# Fitting a minibinder to a velvet domain

How can a small protein cover a β-sheet surface where greasy side chains lie among polar groups? Burying the former is favorable, but the latter need new partners when they lose water. This site, on a velvet domain-containing protein from Sordariaceae, poses that problem to a 91-residue minibinder.

Target sequence: MSTSTSGGASFVVQPPEFILTEQNINILAVVRYGPLPPTLLPEDLHALLCLGNPDAKPLADRTVYPVQTGQGLAVTGVALPGEEDRHGAPYAFFLFHNAKFPKEGNYKVGISINEDKIDLTNLAQLWSREFTVGEVAGDMRRSPGEQRIIDKLKDAGVFGAN

Starting binder: SEEEEEENRVILPYRQLSVEGRLRYLHASLQLLGLDADGQAARLRAWLADDPRRFGVLVLEKDDVRVELEVVAVDEEEGTVTIRARVRRRR

Predicted complex (target, then binder):
């Protein structure tokens, strides 16, 4: 499923390896965290995306960050029907969508998953594969497993939701 | 003991974020830099609620790590602030 896993988190959909500058990326990444214990609800979890260099160091230059429409810099977790572990415990899924990259470069995205209840607690951090923004168009094909998750996210109405 | 010192910068897009959004953003950014900011929400929230031109230095200490946060630039047109995180680690 994911090529990167950290503390119960993994990428379900990695960023495309190649992105055209100013290309609208409908699905930039999907991350899964879990399984969730009974005391933890997906909606109490937030994931932040930052842009980093290939060495997995966050970039401070906001002019290279992707522009997103209708979505904030942090997204709330959602459970998906039929995506439980073998004991029925749910996972939290985080969708990062509607992104455009304004500047050429080689990047990774870093995802920090946090619980926001009484205080902020970091639950997981992970970095994507390296990808290139430039003049080369990428292959946007999805595996059947990735497409299943994408379809469930669409059915849950998270595309276009805040 | 031995101390290591480093400096990092975070650009916070404060105008498009509520105080709670700023808190989540800064906390997550620090965690991605390997800086533990768990349990500091009240101090971070209070610091982030003011006018960024009036932010003082915020010191976060946990275990053997001391982090000093300071706004070093405000970009009014973009609605961002640049926060310097100066880090000292003892081994």
């Amino acid at each position: 499923m994911s090529t990167s896993t950290s503390g119960g988190a993994s990428f379900v959909v990695q960023p495309p390896e190649f992105i055209l500058t100013e290309q609208n990326i409908n699905i930039l990444a999907v991350v899964r965290y879990g399984p969730l214990p009974p005391t933890l609800l997906p909606e109490d979890l937030h994931a932040l995306l930052c842009l980093g260099n290939p060495d997995a160091k966050p970039l401070a230059d906001r002019t290279v960050y992707p522009v997103q429409t209708g979505q904030g810099l942090a997204v709330t977790g959602v459970a998906l029907p039929g995506e439980e572990d073998r004991h029925g415990a749910p996972y939290a899924f985080f969708l990062f969508h509607n992104a455009k990259f304004p500047k050429e470069g080689n990047y990774k995205v870093g995802i920090s998953i946090n619980e926001d209840k009484i205080d902020l607690t970091n639950l997981a951090q992970l970095w994507s594969r390296e990808f290139t923004v430039g003049e080369v168009a990428g292959d946007m094909r999805r595996s059947p497993g990735e497409q299943r998750i994408i379809d469930k996210l669409k059915d849950a109405g998270v595309f276009g939701a805040n | 003991s031995e101390e290591e010192e480093e400096e990092n910068r975070v650009i916070l897009p404060y105008r498009q974020l509520s105080v709670e959004g700023r808190l989540r953003y800064l906390h997550a950014s620090l965690q991605l830099l390997g800086l533990d900011a768990d349990g500091q929400a009240a101090r971070l929230r209070a610091w982030l609620a003011d006018d960024p031109r009036r932010f003082g230095v915020l010191v976060l200490e946990k275990d053997d790590v001391r982090v000093e946060l300071e706004v070093v630039a405000v970009d009014e047109e973009e609605g961002t602030v640049t926060i310097r995180a100066r880090v000292r680690r003892r081994r």

Nothing here is assayed; all structures and effects on binding are a model's predictions. Each design mutates the template, the best binder so far, and is compared with it.

## Tyrosine 25 to arginine, aspartate 38 to arginine

Problem: What do arginines in the first helix and following loop do?

Solution: Computed binding goes down. In the template, Tyr25 rests against the target's Leu48, and Asp38 hydrogen-bonds to the target's Asn122 backbone. Arginine may replace these poorly, but the mutant cannot be placed reliably.

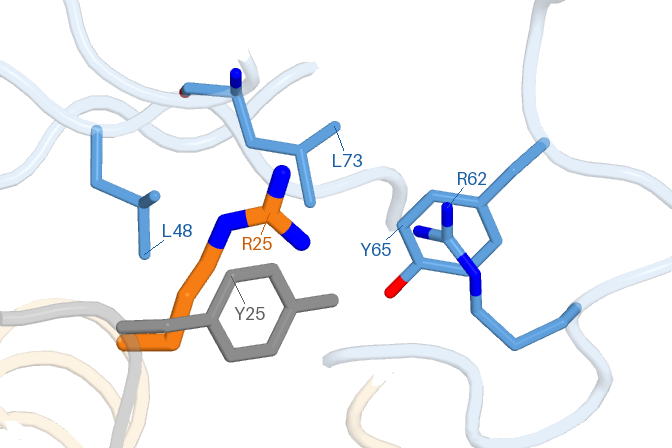
Tyrosine 25 to arginine, overlaid on the template's pose, with the old side chain gray, the new orange, and target Leu48, Arg62, Tyr65 and Leu73 blue. Each close-up shows one of several predicted models, with close polar atoms joined by dashes; only those that persist from model to model count as bonds in the text.

## Glutamine 40 to lysine

Problem: How does a positive charge at this loop position fare?

Solution: It is predicted to be deleterious. Gln40 only grazes the target's Asp119, and the mutant's placement is uncertain, so contacts offer no explanation.

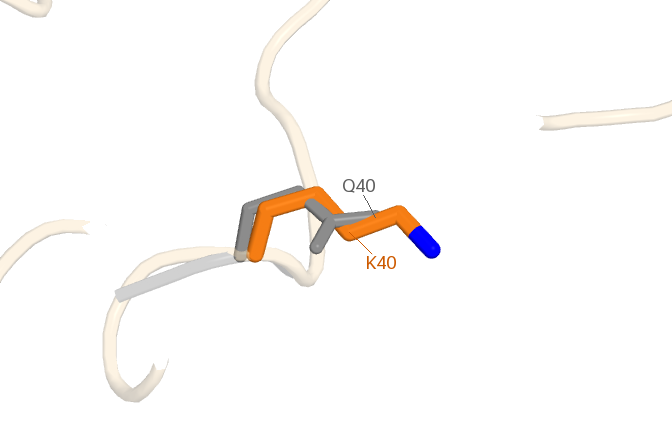
Glutamine 40 to lysine, overlaid on the template's pose, with no target residue close enough to show.

## Leucine 23 to histidine, glycine 39 to aspartate

Problem: What follows from making helix and loop more polar?

Solution: The pair is predicted to diminish binding, leaving no dependable pose. Leu23 lies against the target's Leu120, which binder Gly39 also brushes. Polar replacements may suit that greasy neighbor poorly.

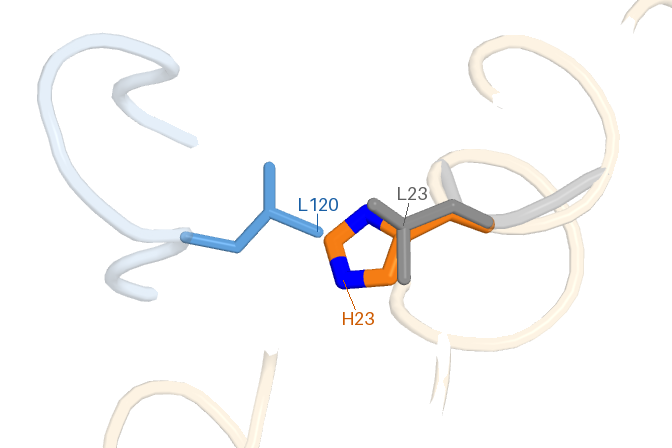
Leucine 23 to histidine, overlaid on the template's pose beside target Leu120.

## Isoleucine 11 to threonine, glutamine 31 to tyrosine, leucine 32 to tyrosine

Problem: How do a strand threonine and two helix tyrosines affect binding?

Solution: They are predicted to be damaging. Leu32 nestles among the target's Cys50, Gly110, Ser112, Gln125 and Trp127, where a rigid ring may not fit. With three mutations and an unresolved pose, that remains conjecture.

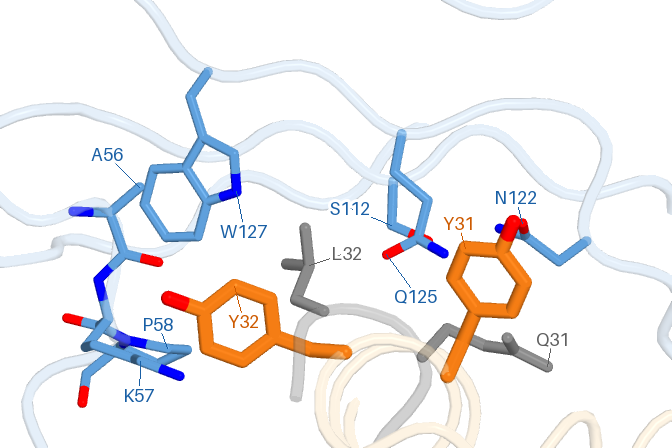
Leucine 32 to tyrosine and glutamine 31 to tyrosine, overlaid on the template's pose near target Asn122, Gln125 and Trp127.

## Histidine 27 to phenylalanine, glycine 39 to tyrosine

Problem: Does this aromatic pair help or hinder?

Solution: Computed binding falls, and the new contacts are uncertain. His27 meets the target's Asn114, Leu120 and Asn122. Phenylalanine removes polarity there, while tyrosine may crowd or stiffen the binder's loop; either could be responsible.

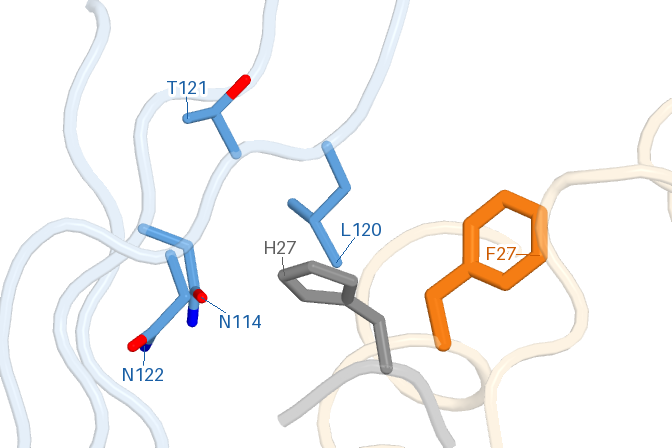
Histidine 27 to phenylalanine, with target Asn114, Leu120, Thr121 and Asn122.

## Tyrosine 25 to histidine, leucine 32 to histidine, leucine 33 to aspartate

Problem: What happens when the first helix gains polar groups?

Solution: The change is predicted to be deleterious. The original residues cover the target's Leu48, Cys50, Pro58 and Trp127. Lost hydrophobic burial is a plausible cause, though no trustworthy pose emerges.

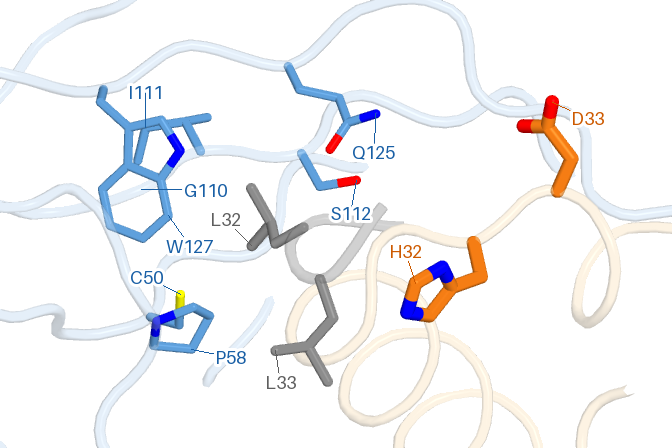
Leucine 32 to histidine and leucine 33 to aspartate, overlaid on the template's pose near target Cys50, Pro58 and Trp127.

## Glutamate 3 to valine

Problem: What does valine do early in the first strand?

Solution: Computed binding goes up sharply, and this design becomes the template. Neither residue touches the target steadily, so contacts do not explain the gain. Valine favors β-strands and may stabilize the binder's own fold.

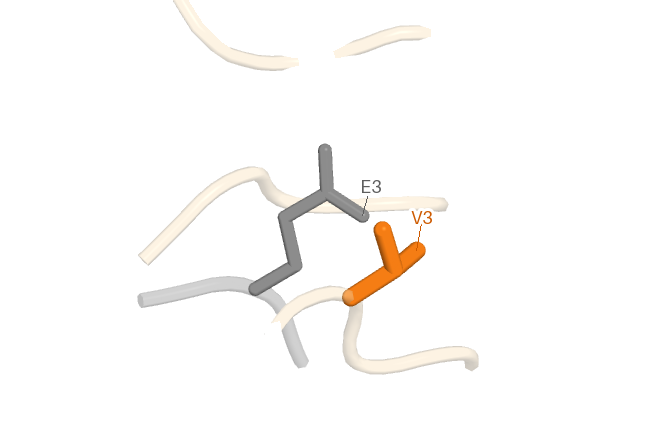
Glutamate 3 to valine, with the old binder overlaid on the new pose and no target residue close enough to show.

## Histidine 27 to phenylalanine, aspartate 38 to serine

Problem: How does the helix phenylalanine fare alongside a loop serine?

Solution: The pair is predicted to be beneficial and is carried forward. Phe27 keeps contact with the target's Asn114 and Leu120 and reaches Asn122, while Ser38 gives up aspartate's contacts.

The binder also shifts: Ile11 leaves the target's Ala60 and Arg62, and binder Arg9 pairs its backbone with target Arg62 and Val64, as neighboring strands do. Neither mutation can be credited alone, but tyrosine 39 now looks the likelier culprit in the earlier aromatic pair.

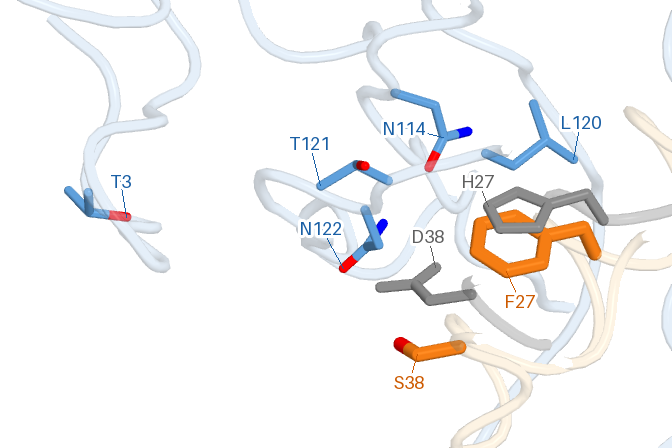
Histidine 27 to phenylalanine and aspartate 38 to serine, with target Asn114, Leu120, Thr121 and Asn122.

## Arginine 24 to alanine, serine 38 to asparagine

Problem: What comes of trimming a helix residue and giving the loop an amide?

Solution: This is predicted to boost binding, and both mutations stay. Ala24 forfeits a salt bridge to the target's Asp116, but Asn38 restores contact with target Thr121 and Asn122, including the hydrogen bond to the latter's backbone. That may outweigh the ion pair, since water competes well for charges.

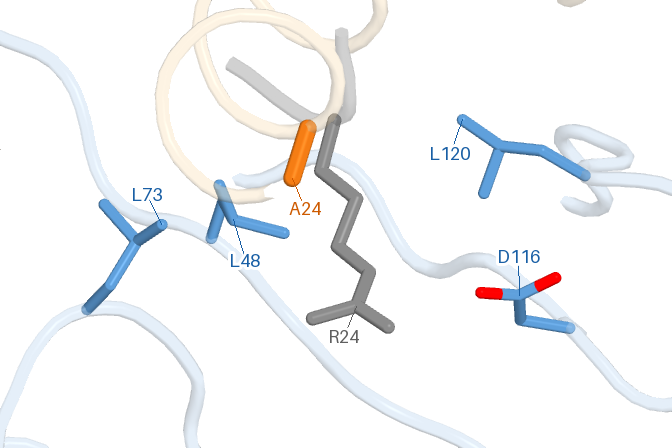
Arginine 24 to alanine, with target Leu48, Leu73, Asp116 and Leu120.

## Glutamate 6 to isoleucine, arginine 9 to tyrosine

Problem: How does exchanging two charges for strand-favoring residues play out?

Solution: Computed binding drops steeply. The salt bridge from Glu6 to the target's Arg62 disappears, the pose shifts, and binder positions 9 and 11 lose their backbone hydrogen bonds to the target. Tyr9 merely skims target Pro58. Broken strand pairing probably explains much of the loss.

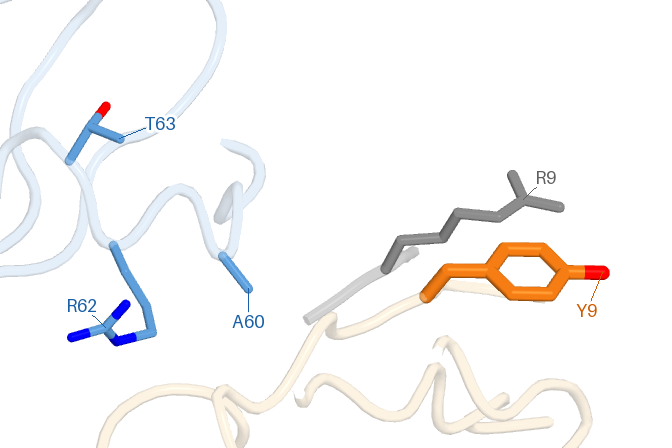
Arginine 9 to tyrosine, with target Ala60, Arg62 and Thr63.

## Glutamate 6 to aspartate, phenylalanine 27 to proline, leucine 32 to phenylalanine

Problem: What do a shorter acid, a proline and a new ring do together?

Solution: They are predicted to be severely damaging, with no reliable pose. Proline lacks the amide hydrogen a helix needs and removes the ring covering the target's Leu120. Phe32 may also crowd the pocket beside target Trp127.

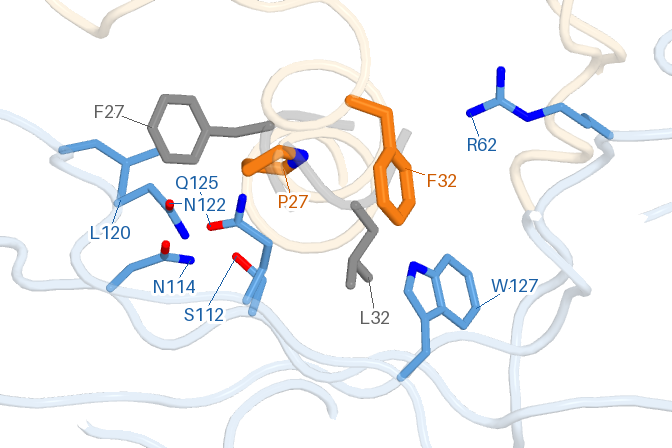
Leucine 32 to phenylalanine and phenylalanine 27 to proline, overlaid on the template's pose near target Asn114, Leu120 and Trp127.

## Glutamate 6 to glutamine, alanine 24 to phenylalanine, alanine 28 to phenylalanine

Problem: What if the strand loses a charge and two helix alanines grow?

Solution: Computed binding goes far down. Ala28 sits against the target's Leu48, which binder Ala24 just reaches. Two large rings could push the helix away, although the mutant's placement is too uncertain to tell.

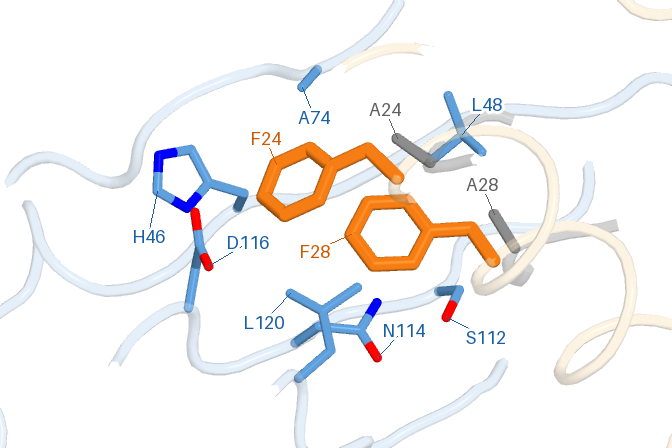
Alanine 28 to phenylalanine and alanine 24 to phenylalanine, with target His46, Leu48, Ser112 and Asn114.

## Glutamate 6 to proline

Problem: How does the first strand respond to proline?

Solution: The mutation is predicted to be neutral and is not kept. Pro6 trades the salt bridge for packing against the target's Arg62, and binder Glu7 gains a backbone hydrogen bond to that residue. The salt bridge thus appears replaceable.

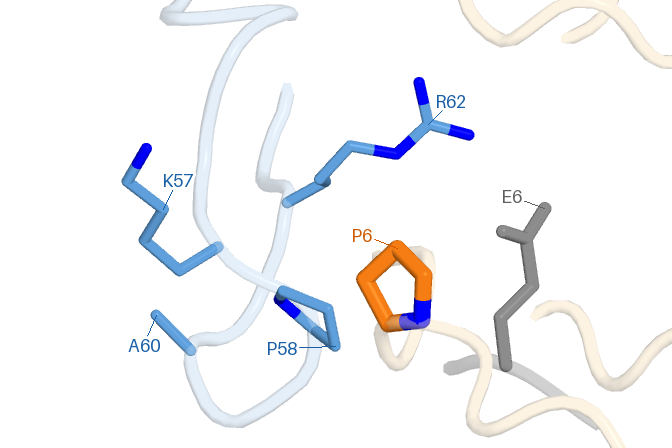
Glutamate 6 to proline, with target Lys57, Pro58, Ala60 and Arg62.

## Asparagine 8 to phenylalanine, isoleucine 11 to valine

Problem: What results from enlarging one strand residue and shrinking another?

Solution: The pair is predicted to be tolerated, without gain, so the template stands. Phe8 leans on the target's Arg62 instead of hydrogen-bonding to it. Val11 loses target Thr63 but retains the backbone bond to target Val64, which may matter more.

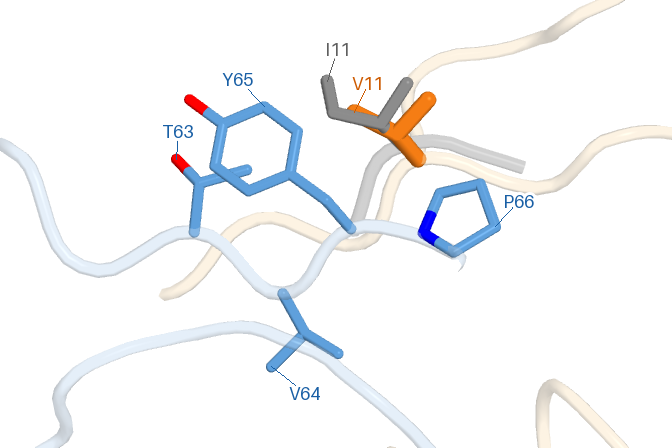
Isoleucine 11 to valine, with target Thr63, Val64, Tyr65 and Pro66.

## Alanine 28 to histidine, glutamine 31 to histidine, leucine 32 to methionine

Problem: How do two histidines and a methionine suit the first helix?

Solution: They are predicted to be advantageous, and all enter the template. Where alanine meets only the target's Leu48, His28 also reaches Leu49, Cys50, Ile111 and Ser112, hydrogen-bonding to Ser112 and the Cys50 backbone. Its ring thus covers surface while giving polar groups a partner.

His31 adds a hydrogen bond to target Asn122, and flexible Met32 keeps leucine's contacts while reaching target Leu126. Their separate contributions are unknown.

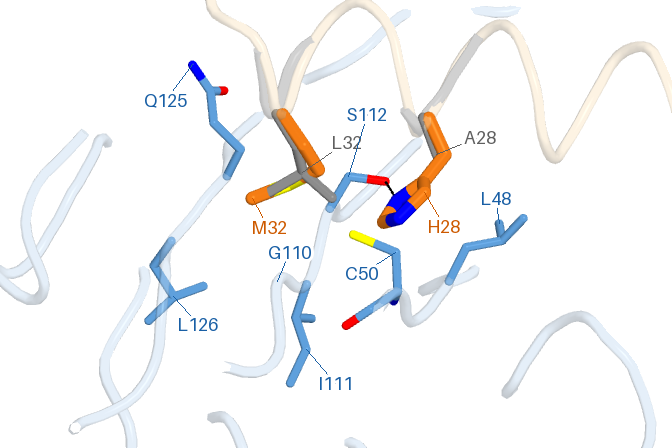
Leucine 32 to methionine and alanine 28 to histidine, with target Leu48, Cys50, Ser112 and Leu126.

## Histidine 28 to glycine, histidine 31 to phenylalanine, asparagine 38 to aspartate

Problem: What follows from replacing both histidines and making the loop more acidic?

Solution: This is predicted to diminish binding greatly. All three positions lose their hydrogen bonds to the target. Gly28 scarcely reaches the sheet and may loosen the helix, Phe31 only rests against target Asn122 and Gln125, and Asp38 nearly loses contact.

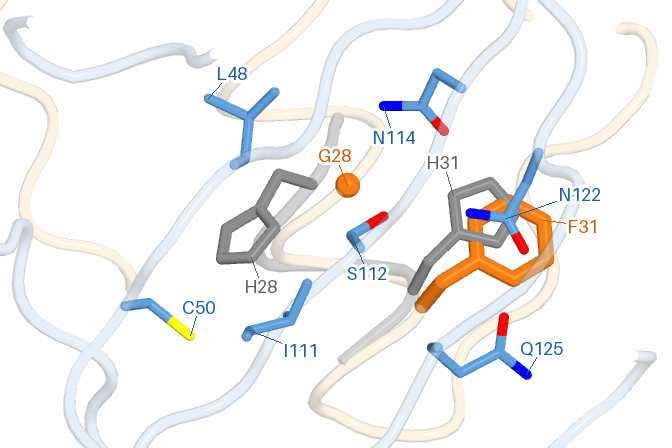
Histidine 28 to glycine and histidine 31 to phenylalanine, with target Cys50, Ser112, Asn122 and Gln125.

## Isoleucine 11 to methionine

Problem: Does an unbranched side chain on the strand change anything?

Solution: Computed binding stays about level, and the template keeps isoleucine. Met11 loses the target's Thr63 and Pro66 but holds Tyr65 and the backbone bond to Val64, again suggesting latitude in side-chain shape.

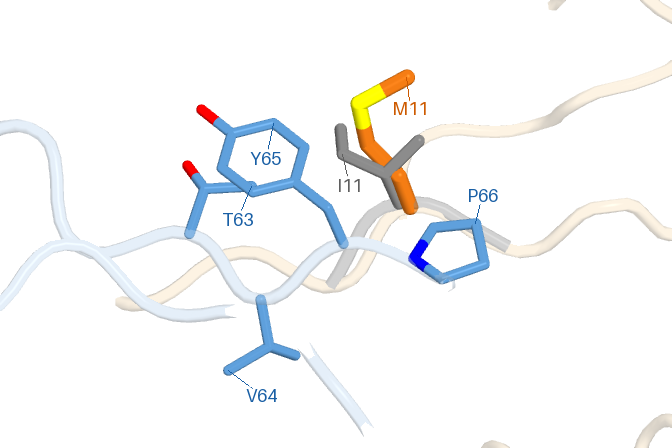
Isoleucine 11 to methionine, with target Thr63, Val64, Tyr65 and Pro66.

## Histidine 28 to isoleucine, glycine 34 to leucine

Problem: What does more hydrocarbon in helix and loop bring?

Solution: It is predicted to be strongly deleterious. Ile28 touches the target's Leu48 and Ser112 without histidine's hydrogen bonds, and binder Leu23, Tyr25 and Phe27 also lose contacts. Leu34 hardly reaches target Gln125 and may strain a turn suited to glycine, so either mutation could contribute.

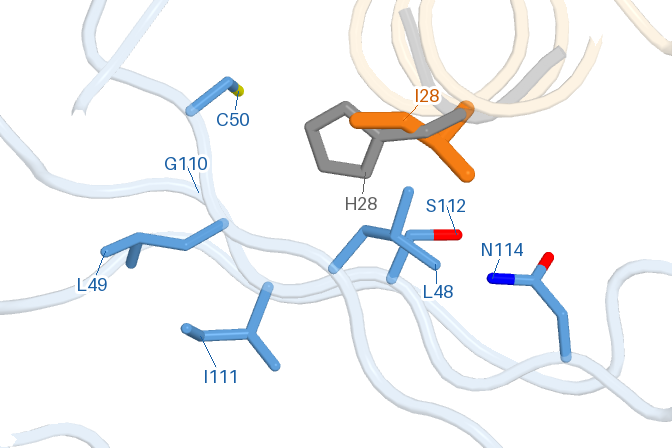
Histidine 28 to isoleucine, with target Leu48, Cys50, Ile111 and Ser112.

## What this target wants

The best design is the one that introduces His28, His31 and Met32, while inheriting Val3, Ala24, Phe27 and Asn38. Its computed binding is far above the starting binder's, and its interface is predicted with confidence.

Final binder: SEVEEEENRVILPYRQLSVEGRLAYLFHSLHMLGLDANGQAARLRAWLADDPRRFGVLVLEKDDVRVELEVVAVDEEEGTVTIRARVRRRR

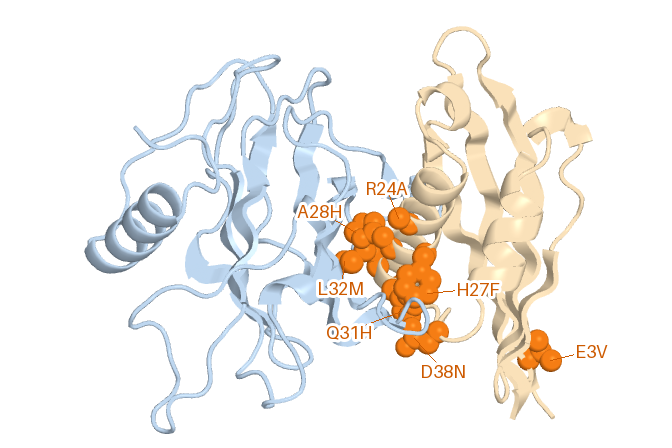
The final complex, with the target pale blue, the binder pale orange and side chains that differ from the start as orange spheres.

The predictions favor a helix that combines packing with well-placed hydrogen bonds. Hydrophobic Leu23 and Phe27 cover the target's Leu120, and Tyr25 meets target Cys50 and Pro66. His28 supplies a compact polar ring for target Cys50 and Ser112, while Met32 fits a flexible, nonaromatic chain beside target Trp127. His31 and the loop's Asn38 both hydrogen-bond to target Asn122.

They also favor backbone pairing from binder positions 9 and 11 to the target's Arg62 and Val64, with some side-chain freedom at binder positions 6, 8 and 11. Valine at 3 gives a large predicted gain without steady contact.

The predictions disfavor lysine at binder position 40. Judging only from combined mutations, they also argue against rings at 32, proline at 27, glycine or bulky nonpolar residues at 28, replacing Gly39, and changes that undo the strand pairing.